The target is the gamma-glutamylcyclotransferase AIG2-like domain-containing protein from an unclassified Synechococcus.

Target sequence: MQSLDRLFVYGTLKANGSAHDLIRGAEREADGLVENAEVIEVRGYPMLRSGSGTVPGEVYLIPEDRWSALDEWEDAPRAYQRRKRRLMDGREVWVYEAP

Starting minibinder sequence: NELTMPPAEAERLIREARAIRERLESDPGVSFDEIRAELRSIVNRALFGKSRRRILRVLSNLKPREEFIRFARFLARLIEKLA

This is the structural model for those sequences.
């Protein structure tokens, strides 16, 4: 394992989400808040986008070799795009959000 | 290496996953138990080790038709990358 990056999750990848097993075993950090964002519903799934709100979510340290499967699950970059954001507490995280 | 497979085998598995997606989209009477078994067979032939276990667990948790459709597309794309 060469590196770990933070992933902020707010939908199917959350601990109680249907796809959580894609990140099972990854270290969970303290939950976080993404400012200047909102969640909309697209075809029954949550999608984060820039907005005036604050979005709560879970944060995991993801090994390098898991990102390919996560991108395919999220159909990135078509359905979701993976972008960096800064949480309210200063942590930099990846987020699957609106294109 | 552990996720690599011959291109011809990968192509066949991709076609099988796409056919399952088509049935899910076109046949309202499809049995989700049968679909799960078919997808499990593809996962077992395509993946090994920890990757196989994680993907099988995702498959076991799927419930609505839309999740099976999403999984079938995901699986086809994942196999494409392994080839």
């Amino acid at each position: 394992m060469q590196s770990l990056d933070r992933l902020f999750v707010y939908g199917t990848l959350k601990a109680n989400g249907s796809a959580h097993d894609l990140i099972r075993g990854a270290e969970r950090e303290a939950d976080g808040l993404v400012e200047n964002a909102e969640v909309i519903e697209v075809r029954g799934y949550p999608m984060l986008r820039s907005g005036s709100g604050t979005v709560p979510g879970e944060v995991y340290l993801i090994p390098e070799d898991r990102w390919s499967a996560l991108d395919e699950w999220e159909d990135a970059p078509r359905a979701y795009q993976r972008r960096k954001r800064r949480l309210m507490d200063g942590r930099e995280v990846w987020v699957y959000e609106a294109p | 290496n552990e996720l690599t497979m011959p291109p011809a085998e990968a192509e066949r598995l991709i076609r099988e996953a796409r056919a399952i997606r088509e049935r899910l989209e076109s046949d309202p009477g499809v049995s989700f138990d049968e679909i799960r078994a078919e997808l499990r067979s593809i996962v077992n032939r395509a993946l090994f080790g920890k990757s196989r276990r994680r993907i099988l667990r995702v498959l076991s948790n799927l419930k609505p038709r839309e999740e099976f459709i999403r999984f079938a597309r995901f699986l086809a794309r994942l196999i494409e990358k392994l080839a």

All structures and outcomes here are a structural model's predictions, plausible but unverified by measurement.

Q: Can you tell me whether the binder mutation E66Q damages the interface?

A: No, it likely benefits binding. Glu66, in helix 4, only grazes the target's Tyr45, whereas Gln66 rests against it, perhaps because a neutral amide is easier to hold beside an aromatic ring. The binder's Phe74 also gains contact with the target's Leu22. This design becomes the parent, the best so far and the basis for the next round.

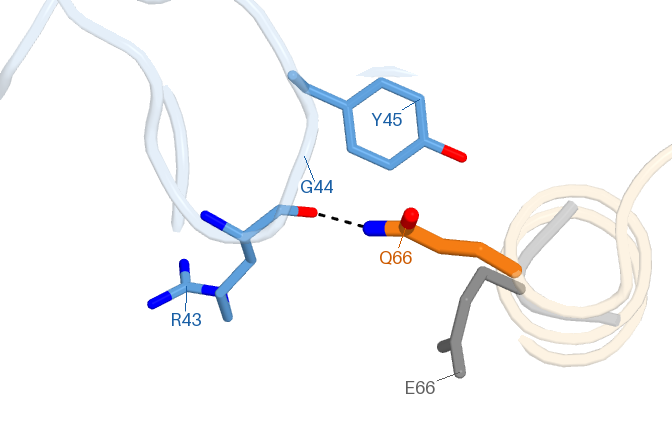
E66Q beside target Arg43, Gly44 and Tyr45, with the old side chain gray, the new one orange and target residues blue. Dashes in these pictures mark polar contacts in a single prediction; the description keeps to bonds found in a majority of the models.

Q: Is F74R likely to strengthen binding?

A: No, it probably weakens it greatly. Phe74, in helix 4, nestles among the target's Leu22, Ala69, Glu72 and Trp73. With arginine, the binder cannot be placed reliably, presumably because this largely nonpolar patch suits a ring better than a charge. The parent stays.

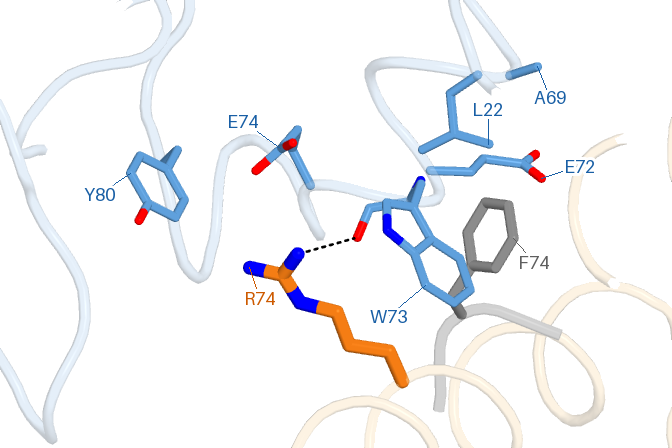
F74R among target Leu22, Ala69, Glu72 and Trp73.

Q: What does R70Y do to binding?

A: It is predicted to impair binding severely. Arg70, in helix 4, lies against the target's Tyr45 and Trp73, hydrogen-bonds to that tryptophan's backbone and forms a salt bridge with the target's Glu74. Tyrosine has no positive charge for that bridge, which may be why no dependable complex emerges. We keep Arg70.

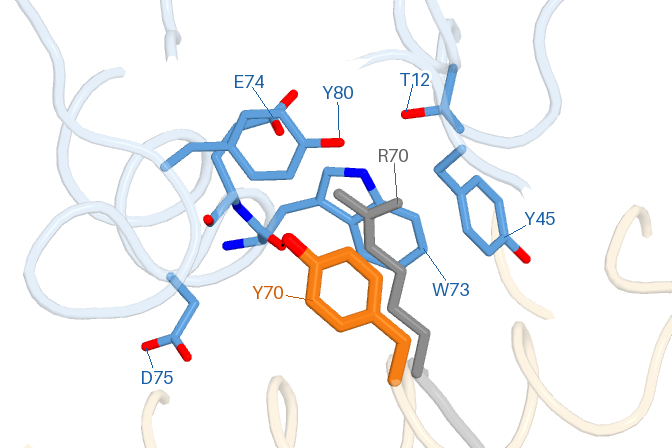
R70Y near target Tyr45, Trp73 and Glu74.

Q: Tighter or looser binding after F74L?

A: Much looser, by prediction. Leucine is hydrophobic too, yet the binder's position becomes uncertain. The target's patch around Leu22 and Trp73 seems to need the size or flat aromatic face of Phe74, which we retain.

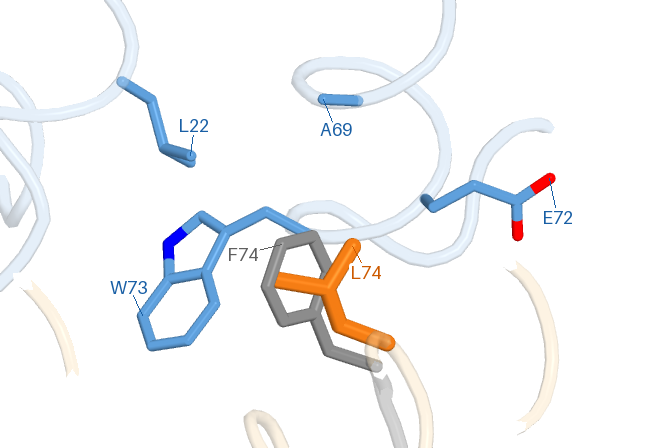
F74L with target Leu22, Ala69, Glu72 and Trp73.

Q: By your best estimate, does E67N strengthen, weaken or preserve binding?

A: Weakens it sharply, by this estimate. Glu67, in helix 4, hydrogen-bonds to the target's Ser18, while Asn67 bonds to the target's Tyr45 instead. Elsewhere, binder Arg73 gains a salt bridge to target Asp75, and binder Phe74 loses target Leu22. Giving up the Ser18 bond or the negative charge may be the costly part. The parent stands.

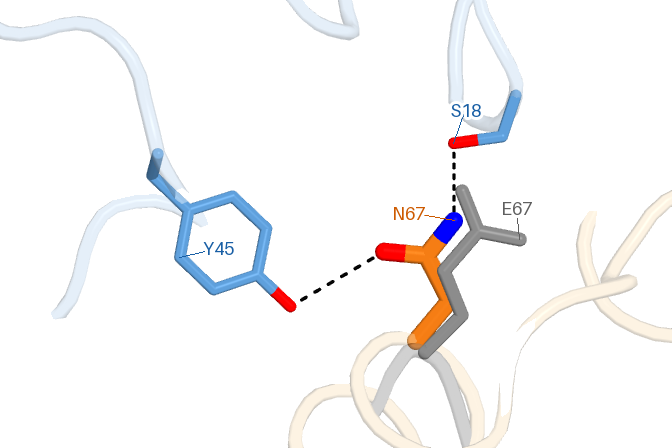
E67N beside target Ser18 and Tyr45.

Q: Would you say K81I damages the interface?

A: Yes, binding likely suffers. Lys81, in helix 4, hydrogen-bonds to the target's Ser68 and forms a salt bridge with its Glu72. Isoleucine still touches Glu72 but can make neither polar interaction. A new bridge from binder Arg73 to target Asp75 apparently cannot compensate, so Lys81 remains.

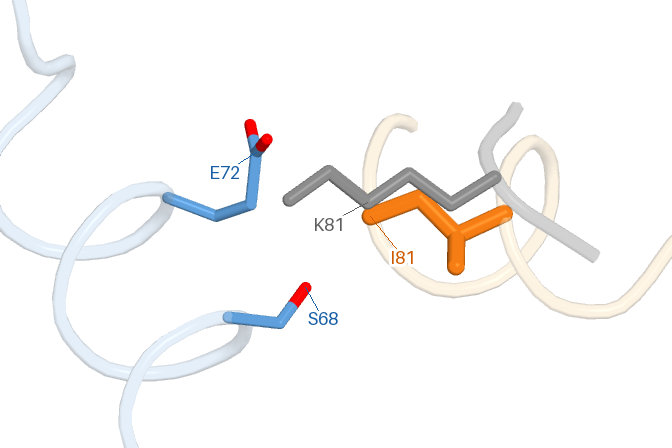
K81I near target Ser68 and Glu72.

Q: Should we expect R77H to strengthen binding?

A: No, it probably weakens it. Arg77, in helix 4, leans on the target's Glu72 and pairs with its charge, despite the target's Arg78 nearby. The shorter, mostly neutral histidine offers Glu72 only a hydrogen bond, plausibly a poor trade. Binder Arg54 gains contact with target Leu22, but we keep the parent.

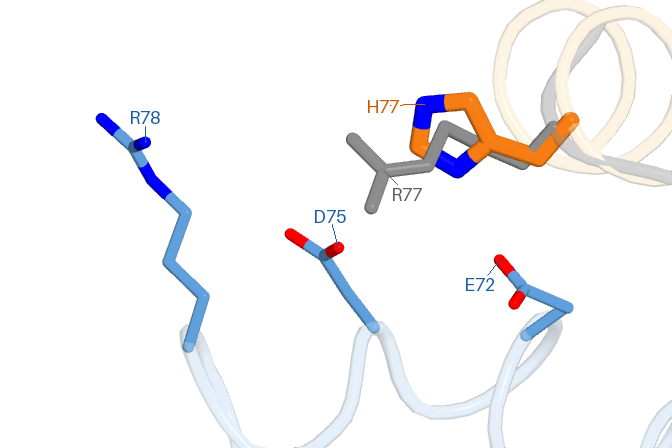
R77H with target Glu72, Asp75 and Arg78.

Q: How does R70E affect binding?

A: It impairs predicted binding drastically. The mutation replaces the arginine that engages the target's Glu74 and Trp73 backbone, and no trustworthy arrangement results. Glutamate would be expected to repel Glu74 and cannot donate the backbone hydrogen bond. We discard it.

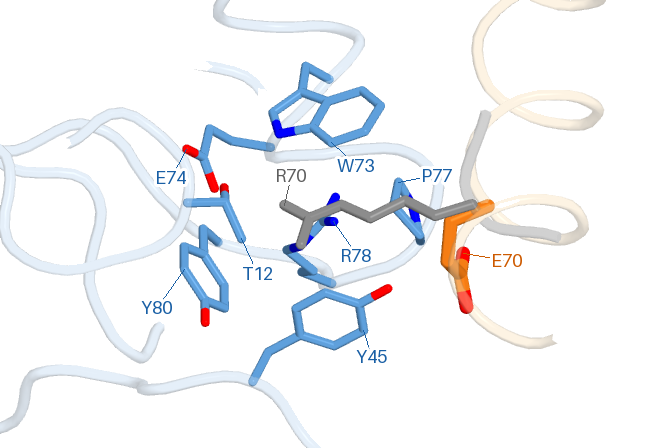
R70E near target Tyr45, Trp73, Glu74 and Tyr80.

Q: Is binding tighter or looser after R54D?

A: Looser, the model predicts. Arg54, in helix 3, lies against the target's Arg66 despite their like charges. The short aspartate loses that contact and merely brushes the target's Asp21. Binder Lys50 now sits near Arg66, another positive pair, and binder Arg70 loses contact with target Tyr45. Arginine's reach may be worth its repulsion, and it stays.

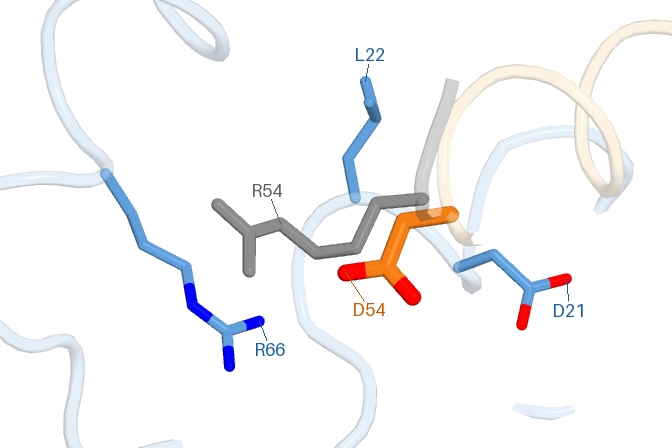
R54D beside target Asp21, Leu22 and Arg66.

Q: Would you estimate that E67D strengthens, weakens or preserves binding?

A: Strengthens it, by this estimate. Asp67 keeps glutamate's hydrogen bond to the target's Ser18 and adds hydrogen bonding with the target's Tyr45, including through the backbone. Asparagine also reaches Tyr45 but gives up Ser18 and the charge, so a short acid serving both partners seems the best fit. E67D joins E66Q in the new parent.

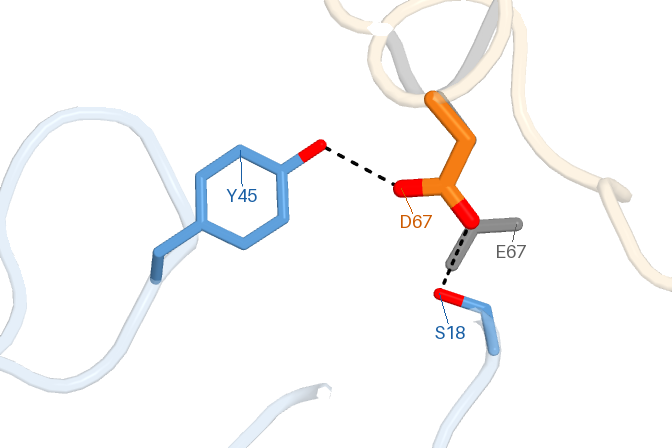
E67D with target Ser18 and Tyr45.

Q: Can you tell whether R70V damages the interface?

A: Yes, binding likely suffers badly. Valine preserves contact with the target's Tyr45 and Trp73 but loses the bond to the Trp73 backbone and the bridge to target Glu74. Together with tyrosine and glutamate, it suggests that arginine's polar interactions are what matter here. The parent is unchanged.

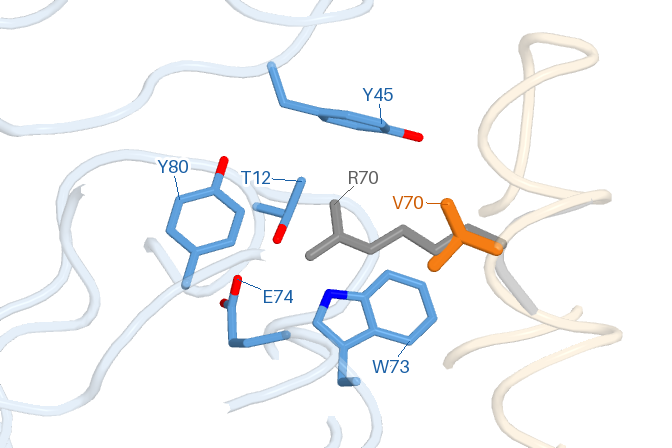
R70V beside target Tyr45, Trp73 and Glu74.

Q: Is R54E likely to strengthen binding?

A: No, it probably weakens it greatly. In this parent, Arg54 rests on the target's Leu22 and Arg66. Glutamate exchanges that packing for a salt bridge with Arg66, and binder Lys50 again approaches that arginine. As with aspartate, lost packing or an acid near the target's Asp21 may be to blame. We keep Arg54.

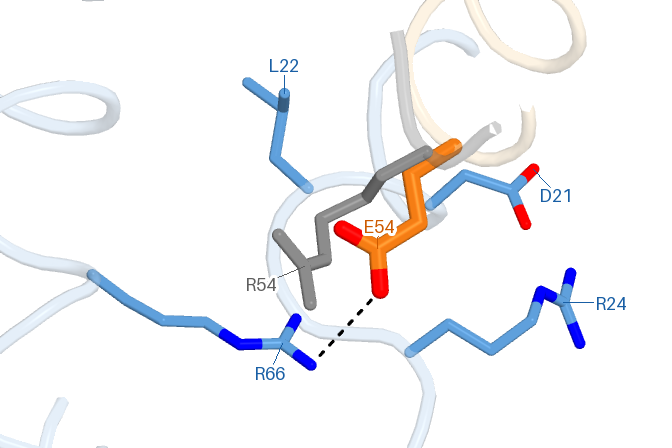
R54E among target Asp21, Leu22, Arg24 and Arg66.

Q: What does R57V do to binding?

A: It is predicted to impair binding. Arg57, in helix 3, forms a salt bridge with the target's Asp21 while sitting near its Arg24. Valine still touches Asp21 and removes the like-charge pairing, but sacrifices the bridge, which apparently matters more. Arg57 stays.

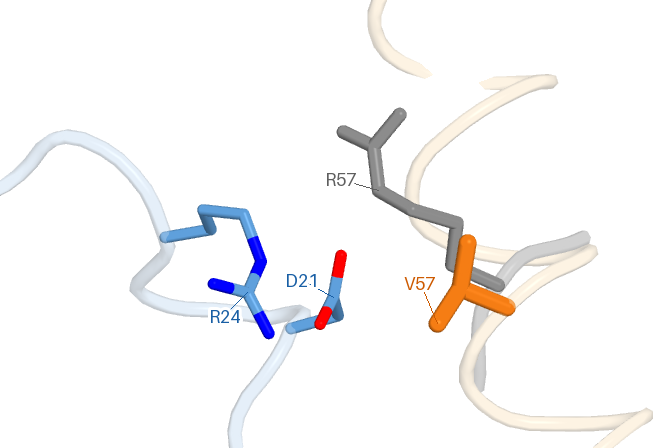
R57V near target Asp21 and Arg24.

Q: Tighter or looser binding after N61R?

A: Neither, really, by prediction. Asn61, in helix 3, hydrogen-bonds to the target's Asp21. Arginine makes this a salt bridge but brings positive charge close to the target's Arg24, and the effects may cancel. The mutation is not carried forward.

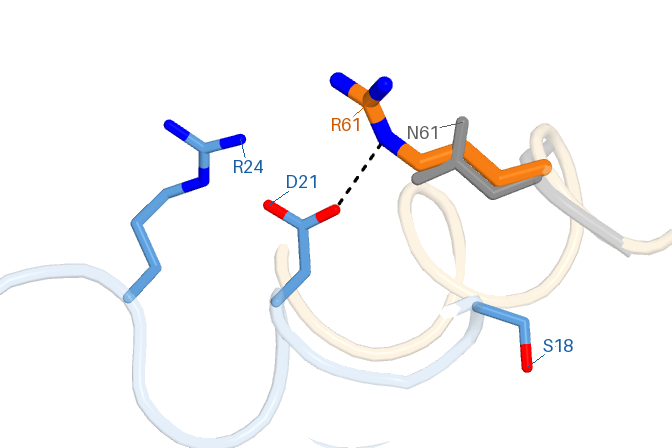
N61R with target Ser18, Asp21 and Arg24.

Q: On the present parent, would you estimate that R54D strengthens, weakens or preserves binding?

A: Weakens it, by this estimate. Aspartate gives up arginine's packing against the target's Leu22 and Arg66 and only skims its Asp21 and Arg24. Acids fare poorly here on both parents, though the contacts do not explain why glutamate fares worst. The parent stands.

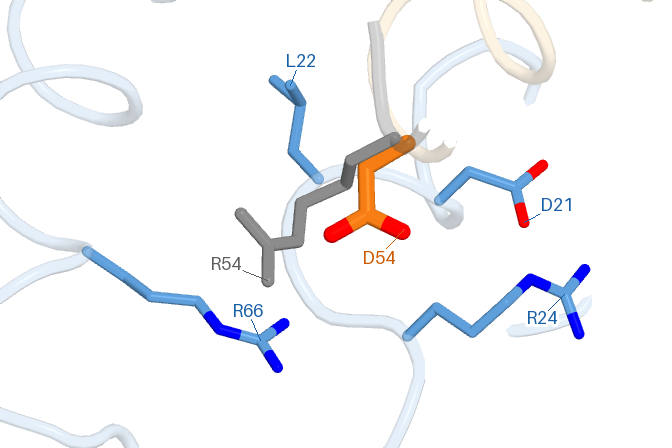
R54D among target Asp21, Leu22, Arg24 and Arg66.

Q: Would you say F74I damages the interface?

A: Yes, binding likely suffers severely. Without the ring set against the target's Leu22, Ala69, Glu72 and Trp73, the model finds no convincing placement. Isoleucine fails as leucine and arginine do, suggesting that shape matters beyond hydrophobicity. Phe74 remains.

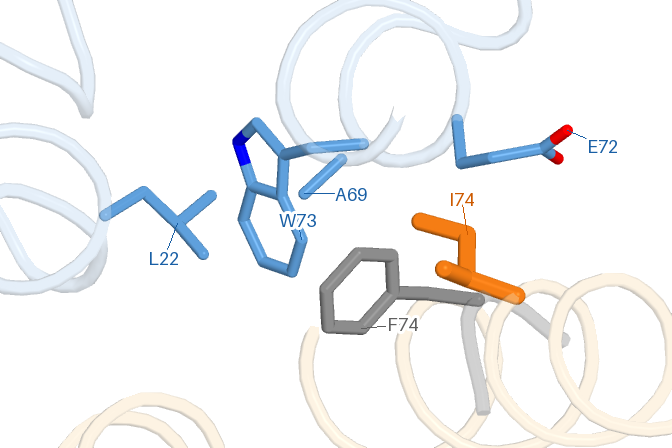
F74I beside target Leu22, Ala69, Glu72 and Trp73.

Q: Should we expect F71L to strengthen binding?

A: No, it probably weakens it a great deal. Both side chains, in helix 4, touch the target's Trp73, but the surroundings shift. Binder Arg54 loses its packing against target Arg66, binder Phe74 leaves target Leu22, and binder Gln66 loses a backbone hydrogen bond with target Tyr45, although binder Asp67 settles against that tyrosine. The ring may help seat the whole binder, and we retain it.

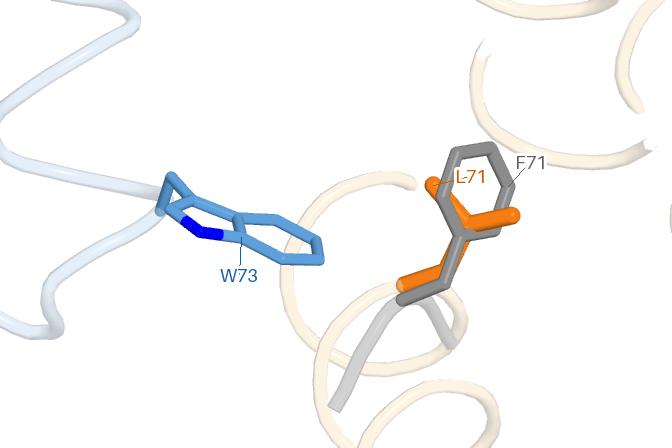
F71L with target Trp73.

Q: How does L47P affect binding?

A: It is predicted to enhance binding. Position 47 lies in a binder loop, where neither leucine nor proline makes lasting contact with the target, so contacts do not explain the gain. Proline restricts the backbone and might steady the loop, but that is conjecture. L47P enters the parent.

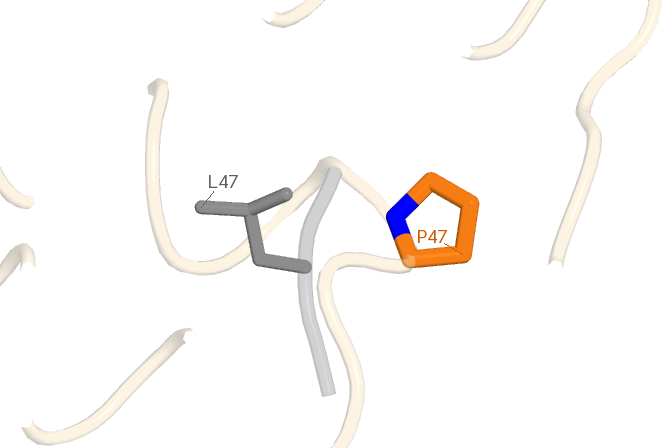
L47P, with no target residue close enough to draw.

Q: Is binding tighter or looser after A83R?

A: Neither, really, according to the model. At the binder's C-terminal end, neither alanine nor arginine engages the target consistently, so the added charge presumably has little to act on. We keep Ala83.

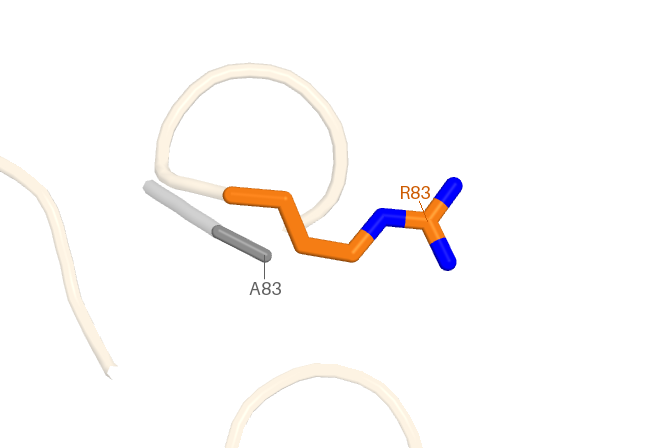
A83R, with no target residue near enough to show.

The best design overall carries L47P+E66Q+E67D. Its interface is confidently modelled, and it is predicted to bind far better than the starting design.

Final sequence: NELTMPPAEAERLIREARAIRERLESDPGVSFDEIRAELRSIVNRAPFGKSRRRILRVLSNLKPRQDFIRFARFLARLIEKLA

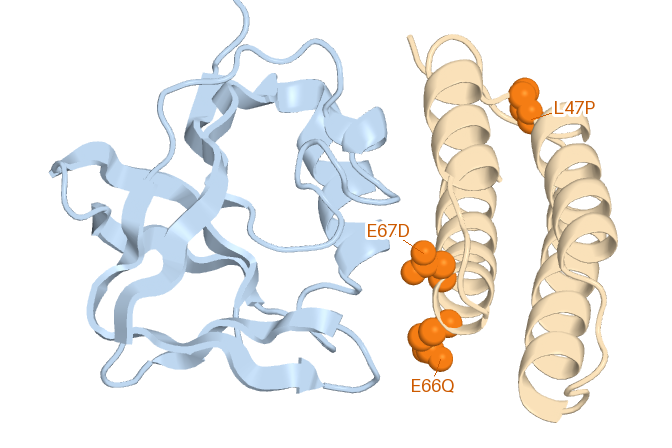
The final complex, with the target pale blue, the binder pale orange and the side chains of L47P+E66Q+E67D as orange spheres.

The predictions favor a binder whose helix 4 presents both rings and positive charges to the region around the target's Trp73. Phe71 and Phe74 appear to need their aromatic bulk, and Arg70 its ability to bond with the target's Trp73 backbone and Glu74. The long, basic Arg77 and Lys81 suit the target's Glu72. Near the target's Tyr45 and Ser18, the preferred binder residues are a neutral amide at 66 and a short acid at 67.

On helix 3, the predictions favor Arg54 and Arg57 near the target's Asp21, while position 61 accepts asparagine or arginine. Away from the interface, they favor proline at 47. They argue against shrinking the phenylalanines to aliphatic side chains, removing the positive charge at 57, 70, 77 or 81, and placing an acid at 54, even one that forms a salt bridge.